Antibody Fv substitutions against an Alteromonadaceae DUF4224 domain-containing protein

Target, the DUF4224 domain-containing protein: MFISRDELQELTGYKKKSLQVQQLQDFGIPFEVNRLGAPIVLRSSVEDALSISKSPKRRTHSINLKSLHEAKAR

Starting Fv: VH: EVQLVQSGAEVKKPGESLKISCKGSGYTSTDFYMGWVRQMPGKGLEWMGMILLLLLTTYYSEKFKVQVTISADKSISTAYLQWSSLKASDTAMYYCARFESPEGGYIEYWGQGTLVTVSS VL: DIVMTQTPLSLSVTPGQPASISCRSSQSLLNSDGDNLLHWYLQKPGQSPQLLIYEASNRASGVPDRFSGSGSGTDFTLKISRVEAEDVGVYYCMQTLQNTVTFGQGTKVEIK

In silico complex, binder last:
């Protein structure tokens, strides 16, 4: 099963395909790109990446998400 | 700041259904796990399960897997814990918890608790 | 399921003296990145639990430096260098490996 367009936008914080791809790369989440340039992401890949058993210490996305969260709230 | 506010105390009879809630505030992201913890009177903490709000994927402890249903409405940042038929042994304090996400791995925020009393 | 065993289950400490709590797991809590997914919580009387230590040894924000965590794999220790009256409560270790959570039984710490 793939995640939906809405789920992908919630996960990445972007509607633009190219920014979604870049954000998935930054999160280290595996994806494929279809002929329209849209990232196609397995539900299990997202579940694995967001697992409480992963250590995000090599990623700074918690800081990035806080900043993004504040920007969106404006 | 992040806050978790739980629904109020409940007094129920065996066999009745119940759905309690935990509403989060101070954030809008959905890539967080919300979990439920039981504490029977005078006893320790017991993990019940959690839900990833983004995907609504649920993870249950084996003990509670068939006893409760965990769900959420991510549009209002609310998680639910539900029984179809309460037993006297369900009498306990129930805490909701939010994991430190997206970093995962530990609970940083706790609700105030919901006391559920089930007696004849 | 991963079994978490705390010792002792009860501890009575003279104020200003050290305290030590052990937590052992039935299997290694190292994840694939080499991090120990073992965390410590304190539940003060009448309160919700609060985080003290995450990933074995990291103090949570606002936690006094008299609290320290150590250990790896299956054996973990929480130490309080000088117990204060506000440290009374029940201490729990918690593991988060395999998208599952297990608490230890708890260690009740009292002032004598």
């Amino acid at each position: 099963m793939f995640i939906s367009r809405d789920e992908l936008q919630e996960l990445t914080g972007y509607k633009k395909k190219s920014l979604q791809v870049q954000q998935l790369q930054d999160f280290g989440i595996p994806f494929e790109v279809n002929r329209l340039g849209a990232p196609i992401v397995l539900r299990s890949s997202v579940e694995d990446a967001l697992s409480i058993s992963k250590s995000p210490k090599r990623r700074t996305h918690s800081i990035n998400l806080k900043s993004l969260h504040e920007a969106k709230a404006r | 700041e992040v806050q978790l506010v739980q629904s109020g105390a409940e007094v129920k009879k065996p066999g009745e259904s119940l759905k309690i809630s935990c509403k989060g505030s101070g954030y809008t992201s959905t890539d967080f796990y919300m979990g439920w913890v039981r504490q029977m009177p005078g006893k320790g903490l017991e993990w019940m399960g959690m839900i990833l709000l983004l995907l609504l994927t649920t993870y249950y402890s084996e003990k509670f897997k068939v006893q409760v249903t965990i769900s959420a409405d991510k549009s209002i940042s609310t998680a639910y814990l539900q029984w179809s038929s309460l037993k006297a042994s369900d009498t306990a304090m129930y805490y909701c918890a939010r994991f430190e996400s997206p970093e995962g791995g530990y609970i940083e925020y706790w609700g105030q608790g919901t006391l559920v009393t089930v007696s004849s | 399921d991963i079994v978490m065993t705390q010792t002792p289950l009860s501890l009575s400490v003279t104020p200003g003296q050290p305290a030590s709590i052990s937590c052992r797991s039935s299997q290694s809590l190292l994840n694939s990145d080499g991090d120990n997914l073992l965390h410590w919580y304190l539940q003060k009387p009448g309160q919700s639990p609060q985080l003290l230590i995450y990933e074995a040894s990291n103090r949570a924000s606002g936690v006094p430096d008299r609290f320290s965590g150590s250990g790896s794999g299956t054996d973990f220790t929480l130490k309080i260098s000088r117990v204060e009256a506000e440290d009374v409560g029940v201490y729990y270790c918690m593991q988060t490996l395999q998208n599952t959570v297990t608490f230890g039984q708890g260690t009740k710490v009292e002032i004598k």

Numbering is sequential along each chain. Antibody residues carry HC (heavy chain) or LC (light chain), and residues without a prefix belong to the target. Structures and effects on binding were all computed, not measured.

The starting site had two parts. HC CDR2 lay against a helical face that mixed hydrophobic Leu11, Val46 and Leu50 with charged Glu7, Glu10, Arg43 and Glu47. The target loop from Ser51 to Lys57 ran along LC CDR1 and CDR3, with Ile52 held between the chains. The starting Fv was the first lead.

1. The thing to know about HC T28H/L55P is that it greatly weakened the predicted interaction, leaving no reliable pose. HC Thr28 had made no steady contact, whereas HC Leu55 had packed against Ile3, Glu7, Arg43, Val46 and Glu47, its backbone hydrogen-bonding to Arg43. Proline is shorter and restricts the backbone, making it the likelier cause.

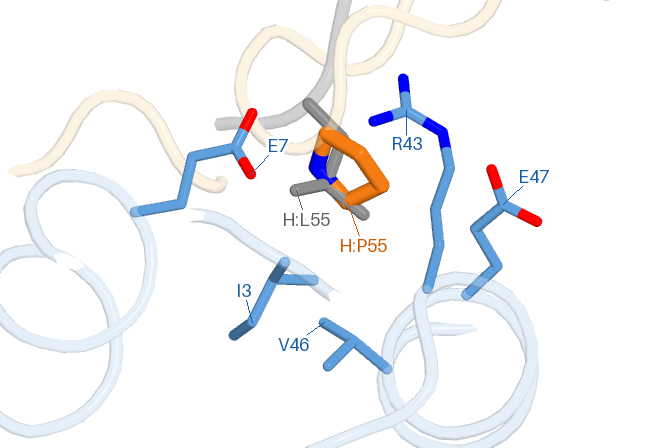
HC L55P overlaid on the earlier pose near Ile3, Glu7, Arg43, Val46 and Glu47, with the old side chain gray, the new one orange and target residues blue. Only one of the repeated predictions is pictured each time, with dashes for its possible hydrogen bonds; the discussion ignores those that don't recur across predictions.

2. HC Y33N/T57D was evaluated and predicted to bind far more weakly than the current lead. HC Tyr33 had rested on Leu50 and Ile52, and HC Thr57 had hydrogen-bonded to Arg43 and Glu47. The mutant could not be placed confidently, but losing the aromatic ring and putting a carboxylate beside Glu47 were both plausible costs.

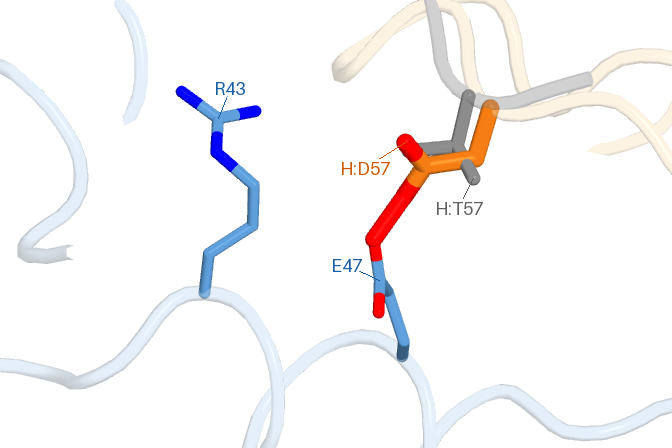
HC T57D with target Arg43 and Glu47.

3. Carrying HC P102L/G104E, the Fv was expected to be a far weaker binder than the current lead. HC Pro102 had packed against Leu65, and HC Gly104 had grazed Ile52. Replacing proline and glycine may have reshaped HC CDR3, though there was no dependable pose to show it.

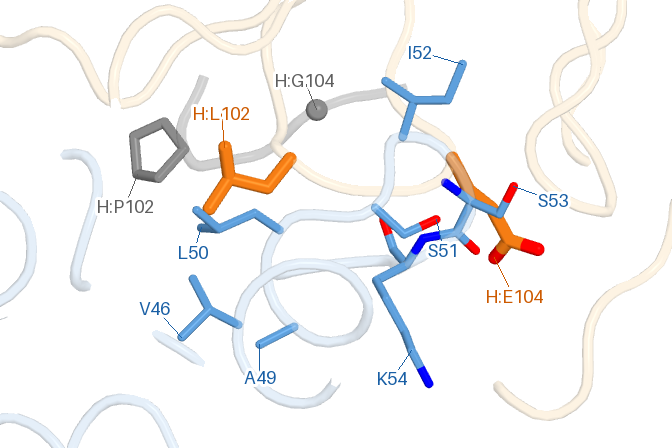
HC P102L/G104E overlaid on the earlier pose, with target Val46 and Ala49 through Lys54.

4. HC L54Y with LC N99T sharply weakened the modelled interaction, and the pose became uncertain. HC Leu54 had lain against Glu7, Glu10 and Leu11, where tyrosine may have been too bulky. LC Asn99 had hydrogen-bonded to Ser51 and the Ile52 backbone, and through its own backbone to Ser53. The shorter, branched threonine might not reproduce that arrangement.

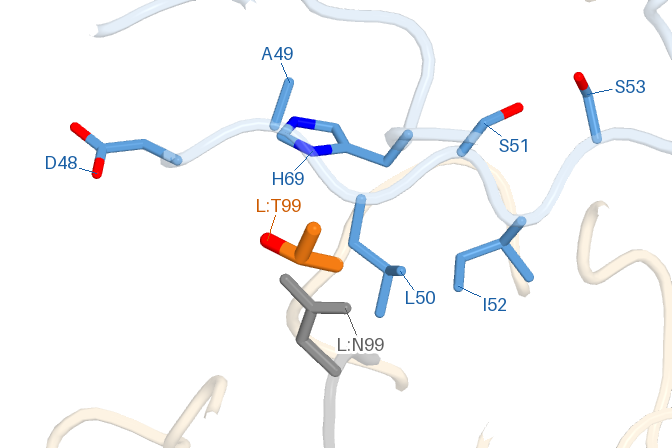
LC N99T with target Asp48 through Ser53 and His69.

5. On evaluation, HC P102T with LC N99L was predicted to bind far more weakly than the current lead. No trustworthy pose emerged. Leucine cannot form the side-chain hydrogen bonds that LC Asn99 had made to Ser51 and Ile52, although replacing HC Pro102 beside Leu65 could also have contributed.

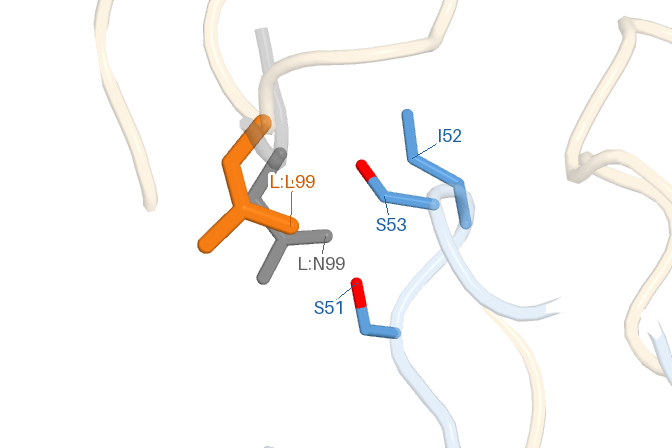
LC N99L overlaid on the earlier pose, with target Ser51, Ile52 and Ser53.

6. With HC D31L/T57S, the Fv was predicted to be a far stronger binder, and it became the current lead. HC Asp31 had only brushed Leu50 and Leu65, while the leucine packed against Leu11 and His69, plausibly a better match for partly nonpolar surface. HC Ser57 kept the hydrogen bonds to Arg43 and Glu47 without threonine's packing against Glu47. Elsewhere, LC Asp33 settled against Ser55, and LC Asp35 lost its salt bridge to Lys57. Either substitution, or both, could have produced the gain.

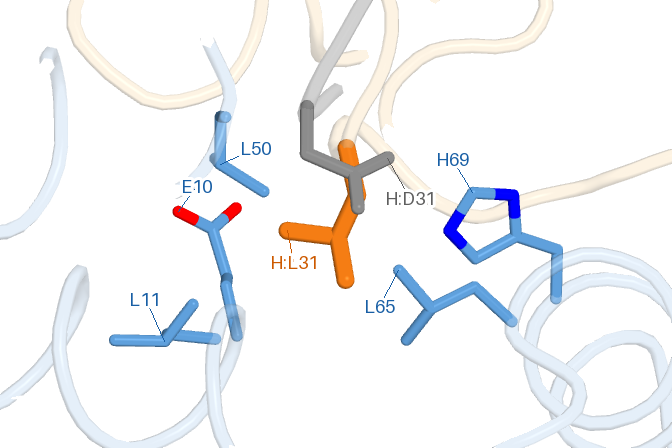
HC D31L with target Glu10, Leu11, Leu50, Leu65 and His69.

7. The main point about HC L31D/Y109W is that it weakened the predicted interaction. Restoring aspartate gave up the packing against Leu11 and His69 for glancing contact with Leu50 and His61. Neither aromatic residue at HC 109 steadily touched the target, which suggested that HC Leu31 accounted for at least part of the previous gain.

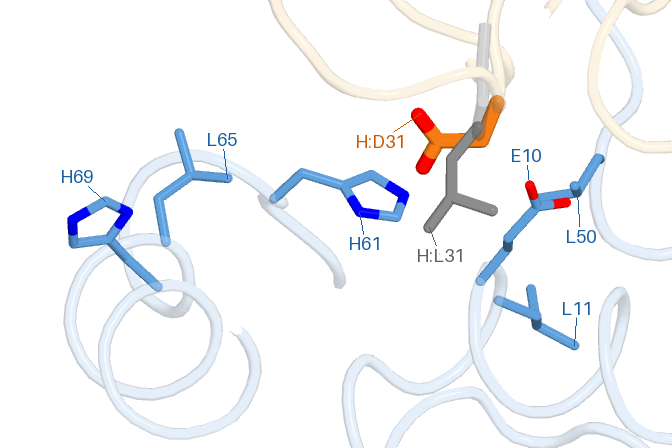
HC L31D with target Glu10, Leu11, Leu50, His61, Leu65 and His69.

8. HC S29G/S57I was evaluated, and its computed binding was weaker than the current lead's. Glycine removed the hydrogen bond and packing between HC Ser29 and His69. HC Ile57 touched Glu47 but had no hydroxyl to offer it or Arg43, and HC Leu55 lost contact with Glu47. New hydrogen bonds from HC Thr30 to Glu10 and HC Tyr59 to Glu47 apparently did not compensate.

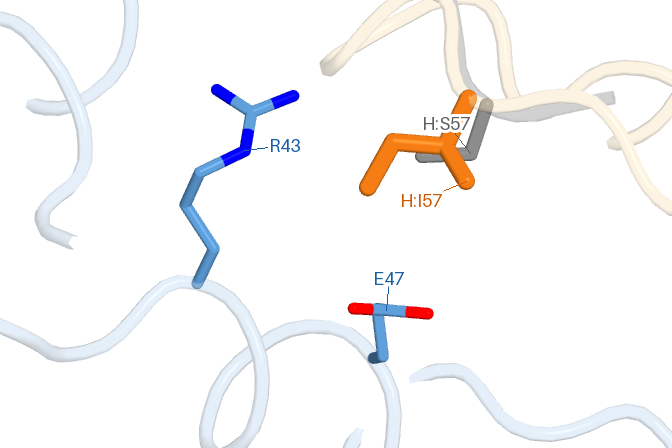
HC S57I with target Arg43 and Glu47.

9. Carrying HC P102L/G104E, the Fv was predicted to bind about as well as the current lead, which was retained. HC Leu102 packed against Arg59 and Leu65, where proline had met Leu50 and Leu65, and HC Glu104 firmed up a faint contact with Pro56. The same pair had fared very badly in mutant 3, so its effect seemed to depend on the surrounding sequence.

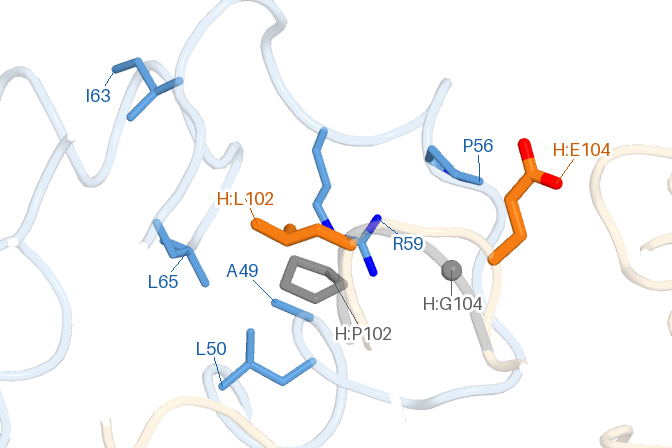
HC P102L/G104E with target Leu50, Pro56, Arg59 and Leu65.

10. HC S101G with LC N99L weakened the modelled interaction. HC Ser101 had hydrogen-bonded to the Leu50 backbone, which glycine no longer did. LC Leu99 leaned on Ile52 but lost asparagine's hydrogen bonds along Ser51 to Ser53, and the LC Gln98 backbone released Ser53. These polar losses probably outweighed new packing between HC Glu103 and Lys66.

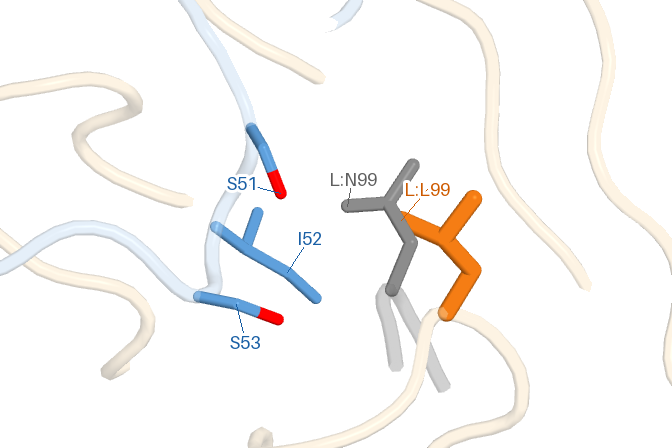
LC N99L with target Ser51, Ile52 and Ser53.

11. When evaluated, LC Q98K/N99L was predicted to bind more weakly than the current lead. LC Lys98 only skimmed Ile52 and Ser53, and the backbone hydrogen bond to Ser53 passed from that position to LC Leu97. LC Leu99 again traded hydrogen bonds for packing against Ile52, probably a poor exchange on a loop presenting hydroxyls and backbone groups.

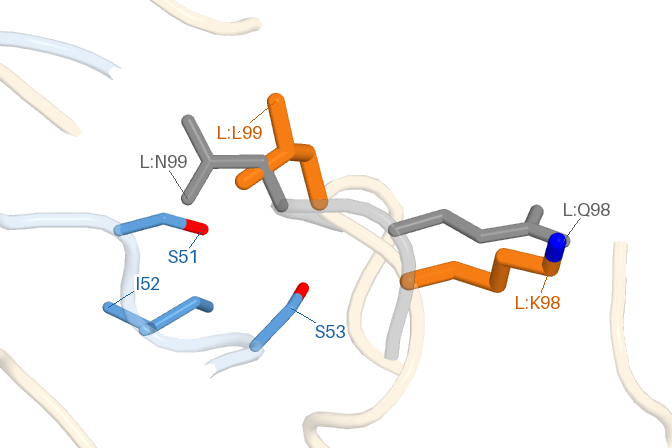
LC Q98K/N99L with target Ser51, Ile52 and Ser53.

12. With LC D33S/N99L, the Fv was expected to be a weaker binder than the current lead. LC Asp33 had packed against Ser55 and bonded to its backbone, whereas the serine engaged Arg58 through packing and its own backbone. LC Leu99 lost the same hydrogen bonds as before, and HC Leu55 gained contact with Ile3. Repeated declines with different partners pointed to LC N99L, although it was never tested alone.

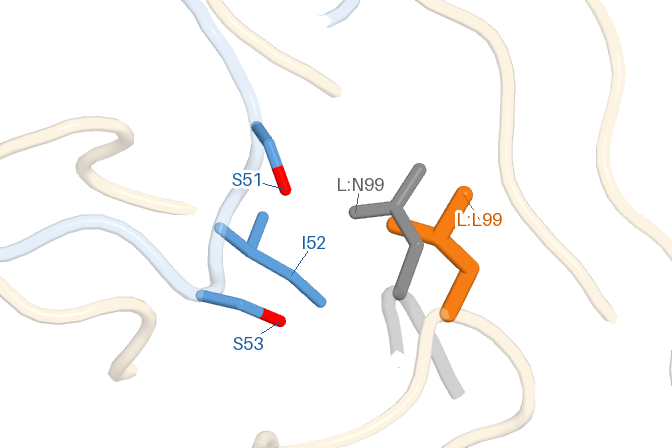
LC N99L beside target Ser51 through Ser53.

13. The thing to know about HC Y33V/L52G is that it greatly weakened the predicted interaction. HC Tyr33 had covered Leu50 and Ile52, with HC Leu52 also against Leu50. Valine scarcely reached Leu50, and glycine made no lasting contact. Uncovering this hydrophobic patch probably cost much more than was recovered by new contacts, which included a salt bridge from LC Glu55 to Arg58.

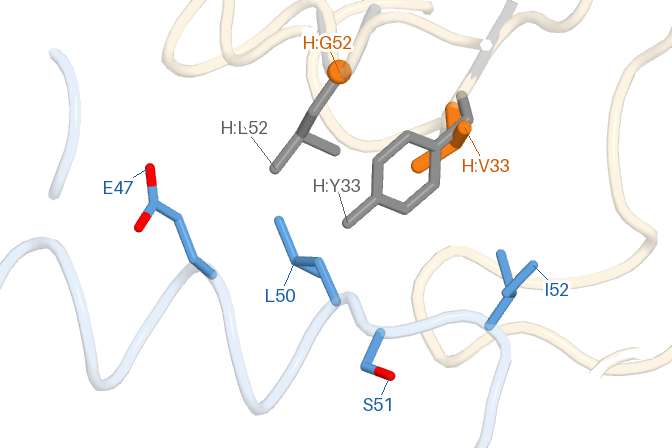
HC Y33V/L52G with target Glu47, Leu50, Ser51 and Ile52.

14. HC P102L with LC D33N was evaluated and predicted to bind more strongly, so this mutant became the current lead. HC Leu102 kept contact with Leu50 but not Leu65. LC Asn33 kept the bond to the Ser55 backbone and replaced packing with a hydrogen bond to its side chain, consistent with an amide's ability to donate as well as accept. HC Gly104 gained a backbone-to-backbone bond with Lys54 and HC Ser101 packed against Leu50, while HC Phe99 left Ile52. The gain could not be assigned to either substitution alone.

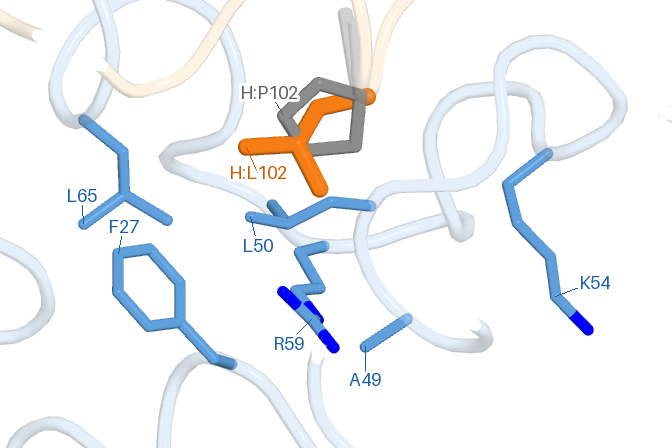
HC P102L with target Phe27, Ala49, Leu50, Lys54, Arg59 and Leu65.

15. Carrying HC I107F and LC N99L, the Fv was modelled as a far weaker binder than the current lead. LC Leu99 lost asparagine's hydrogen bonds and hardly touched Ser51 to Ser53. HC 107 made no steady contact as either residue, but the larger ring may have shifted neighbouring loops. Also lost were the packing of HC Tyr33 against Leu50 and HC Leu54 against Glu7, and the bond from HC Gly104 to Lys54.

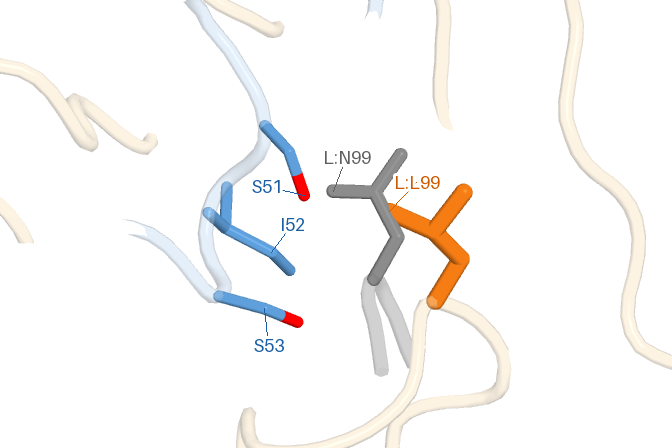
LC N99L with target Ser51, Ile52 and Ser53.

16. HC S101T/G105P left the predicted interaction about as strong as before and was not carried forward. HC Thr101 packed against Leu50 as serine had. Proline lost the backbone bond between HC Gly105 and Ile52, and nearby bonds to Lys54 and Ser55 also went. Renewed packing of HC Phe99 against Ile52 and a hydrogen bond from LC Glu55 to Ser55 may have balanced these losses.

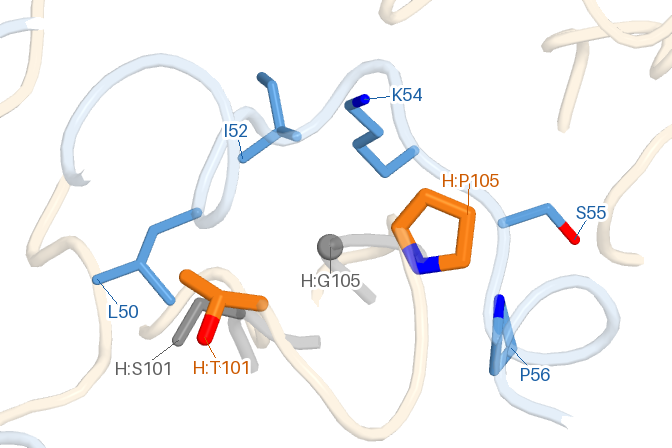
HC S101T/G105P with target Leu50, Ile52, Lys54, Ser55 and Pro56.

17. On evaluation, HC G105Y with LC N99K was predicted to bind far more weakly than the current lead. HC Tyr105 packed against Ile52 in place of glycine's backbone bond, and LC Lys99 made only passing contact where asparagine had bonded to Ser51 and Ile52. Mutant 16 had tolerated losing the HC Gly105 bond, so the lysine or the tyrosine's bulk was the likelier cause.

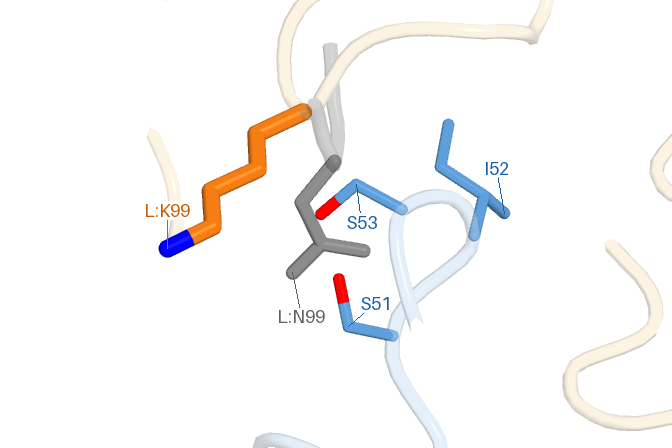
LC N99K with target Ser51, Ile52 and Ser53.

18. With HC E108D and LC D35N, the Fv was expected to bind much like the current lead, which stayed in place. The shorter HC Asp108 lost the salt bridge to Lys66. Neutral LC Asn35 lost the one to Arg58 but kept its hydrogen bond and packing with Ser55. Those bridges may have contributed little, or been offset as HC Phe99 met Ile52 and LC Glu55 bonded to Ser55.

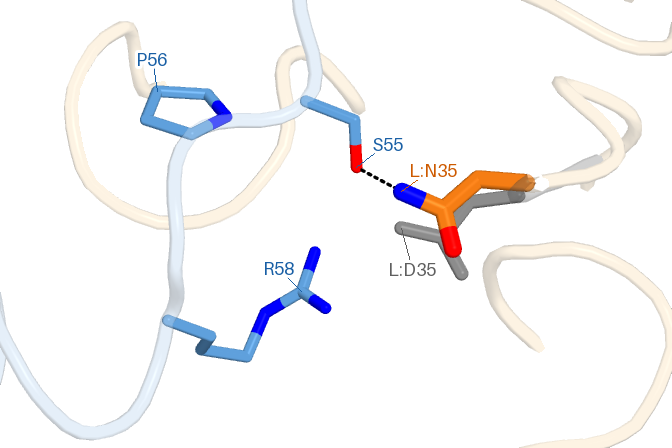
LC D35N with target Ser55, Pro56 and Arg58.

The best design overall was mutant 14, which carried HC D31L/T57S/P102L and LC D33N. It had a confidently modelled interface and was predicted to bind far more strongly than the starting Fv.

Final Fv: VH: EVQLVQSGAEVKKPGESLKISCKGSGYTSTLFYMGWVRQMPGKGLEWMGMILLLLLSTYYSEKFKVQVTISADKSISTAYLQWSSLKASDTAMYYCARFESLEGGYIEYWGQGTLVTVSS VL: DIVMTQTPLSLSVTPGQPASISCRSSQSLLNSNGDNLLHWYLQKPGQSPQLLIYEASNRASGVPDRFSGSGSGTDFTLKISRVEAEDVGVYYCMQTLQNTVTFGQGTKVEIK

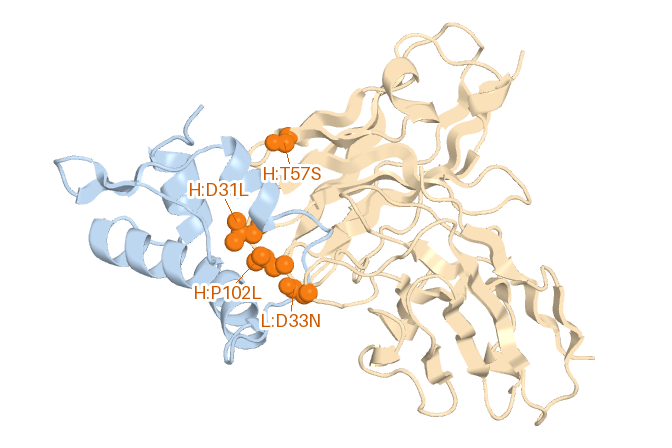
The final complex, with the target pale blue, the Fv pale orange and side chains that differ from the start as orange spheres.

On the target's helical face, the predictions favored substantial hydrophobic side chains: HC Leu31 against Leu11 and His69, HC Leu54 against Leu11, HC Leu55 against Val46, and HC Tyr33, HC Leu52 and HC Leu102 around Leu50. Beside Arg43 and Glu47 they favored a small hydroxyl residue at HC 57. Along the target loop, Ile52 took packing from HC Tyr33, HC Met50 and LC Thr96, while the serines and backbone suited neutral amides, with LC Asn99 at Ser51 and Ile52 and LC Asn33 at Ser55. The salt bridges from HC Glu108 and LC Asp35 appeared replaceable.

The predictions disfavored shrinking HC Tyr33 and HC Leu52, aspartate at HC 31, proline at HC 55, and aspartate or isoleucine at HC 57. Most consistently, every mutant that replaced LC Asn99, whether with threonine, leucine or lysine, fared worse. Because all substitutions were made in pairs, these preferences for single positions remain inferences.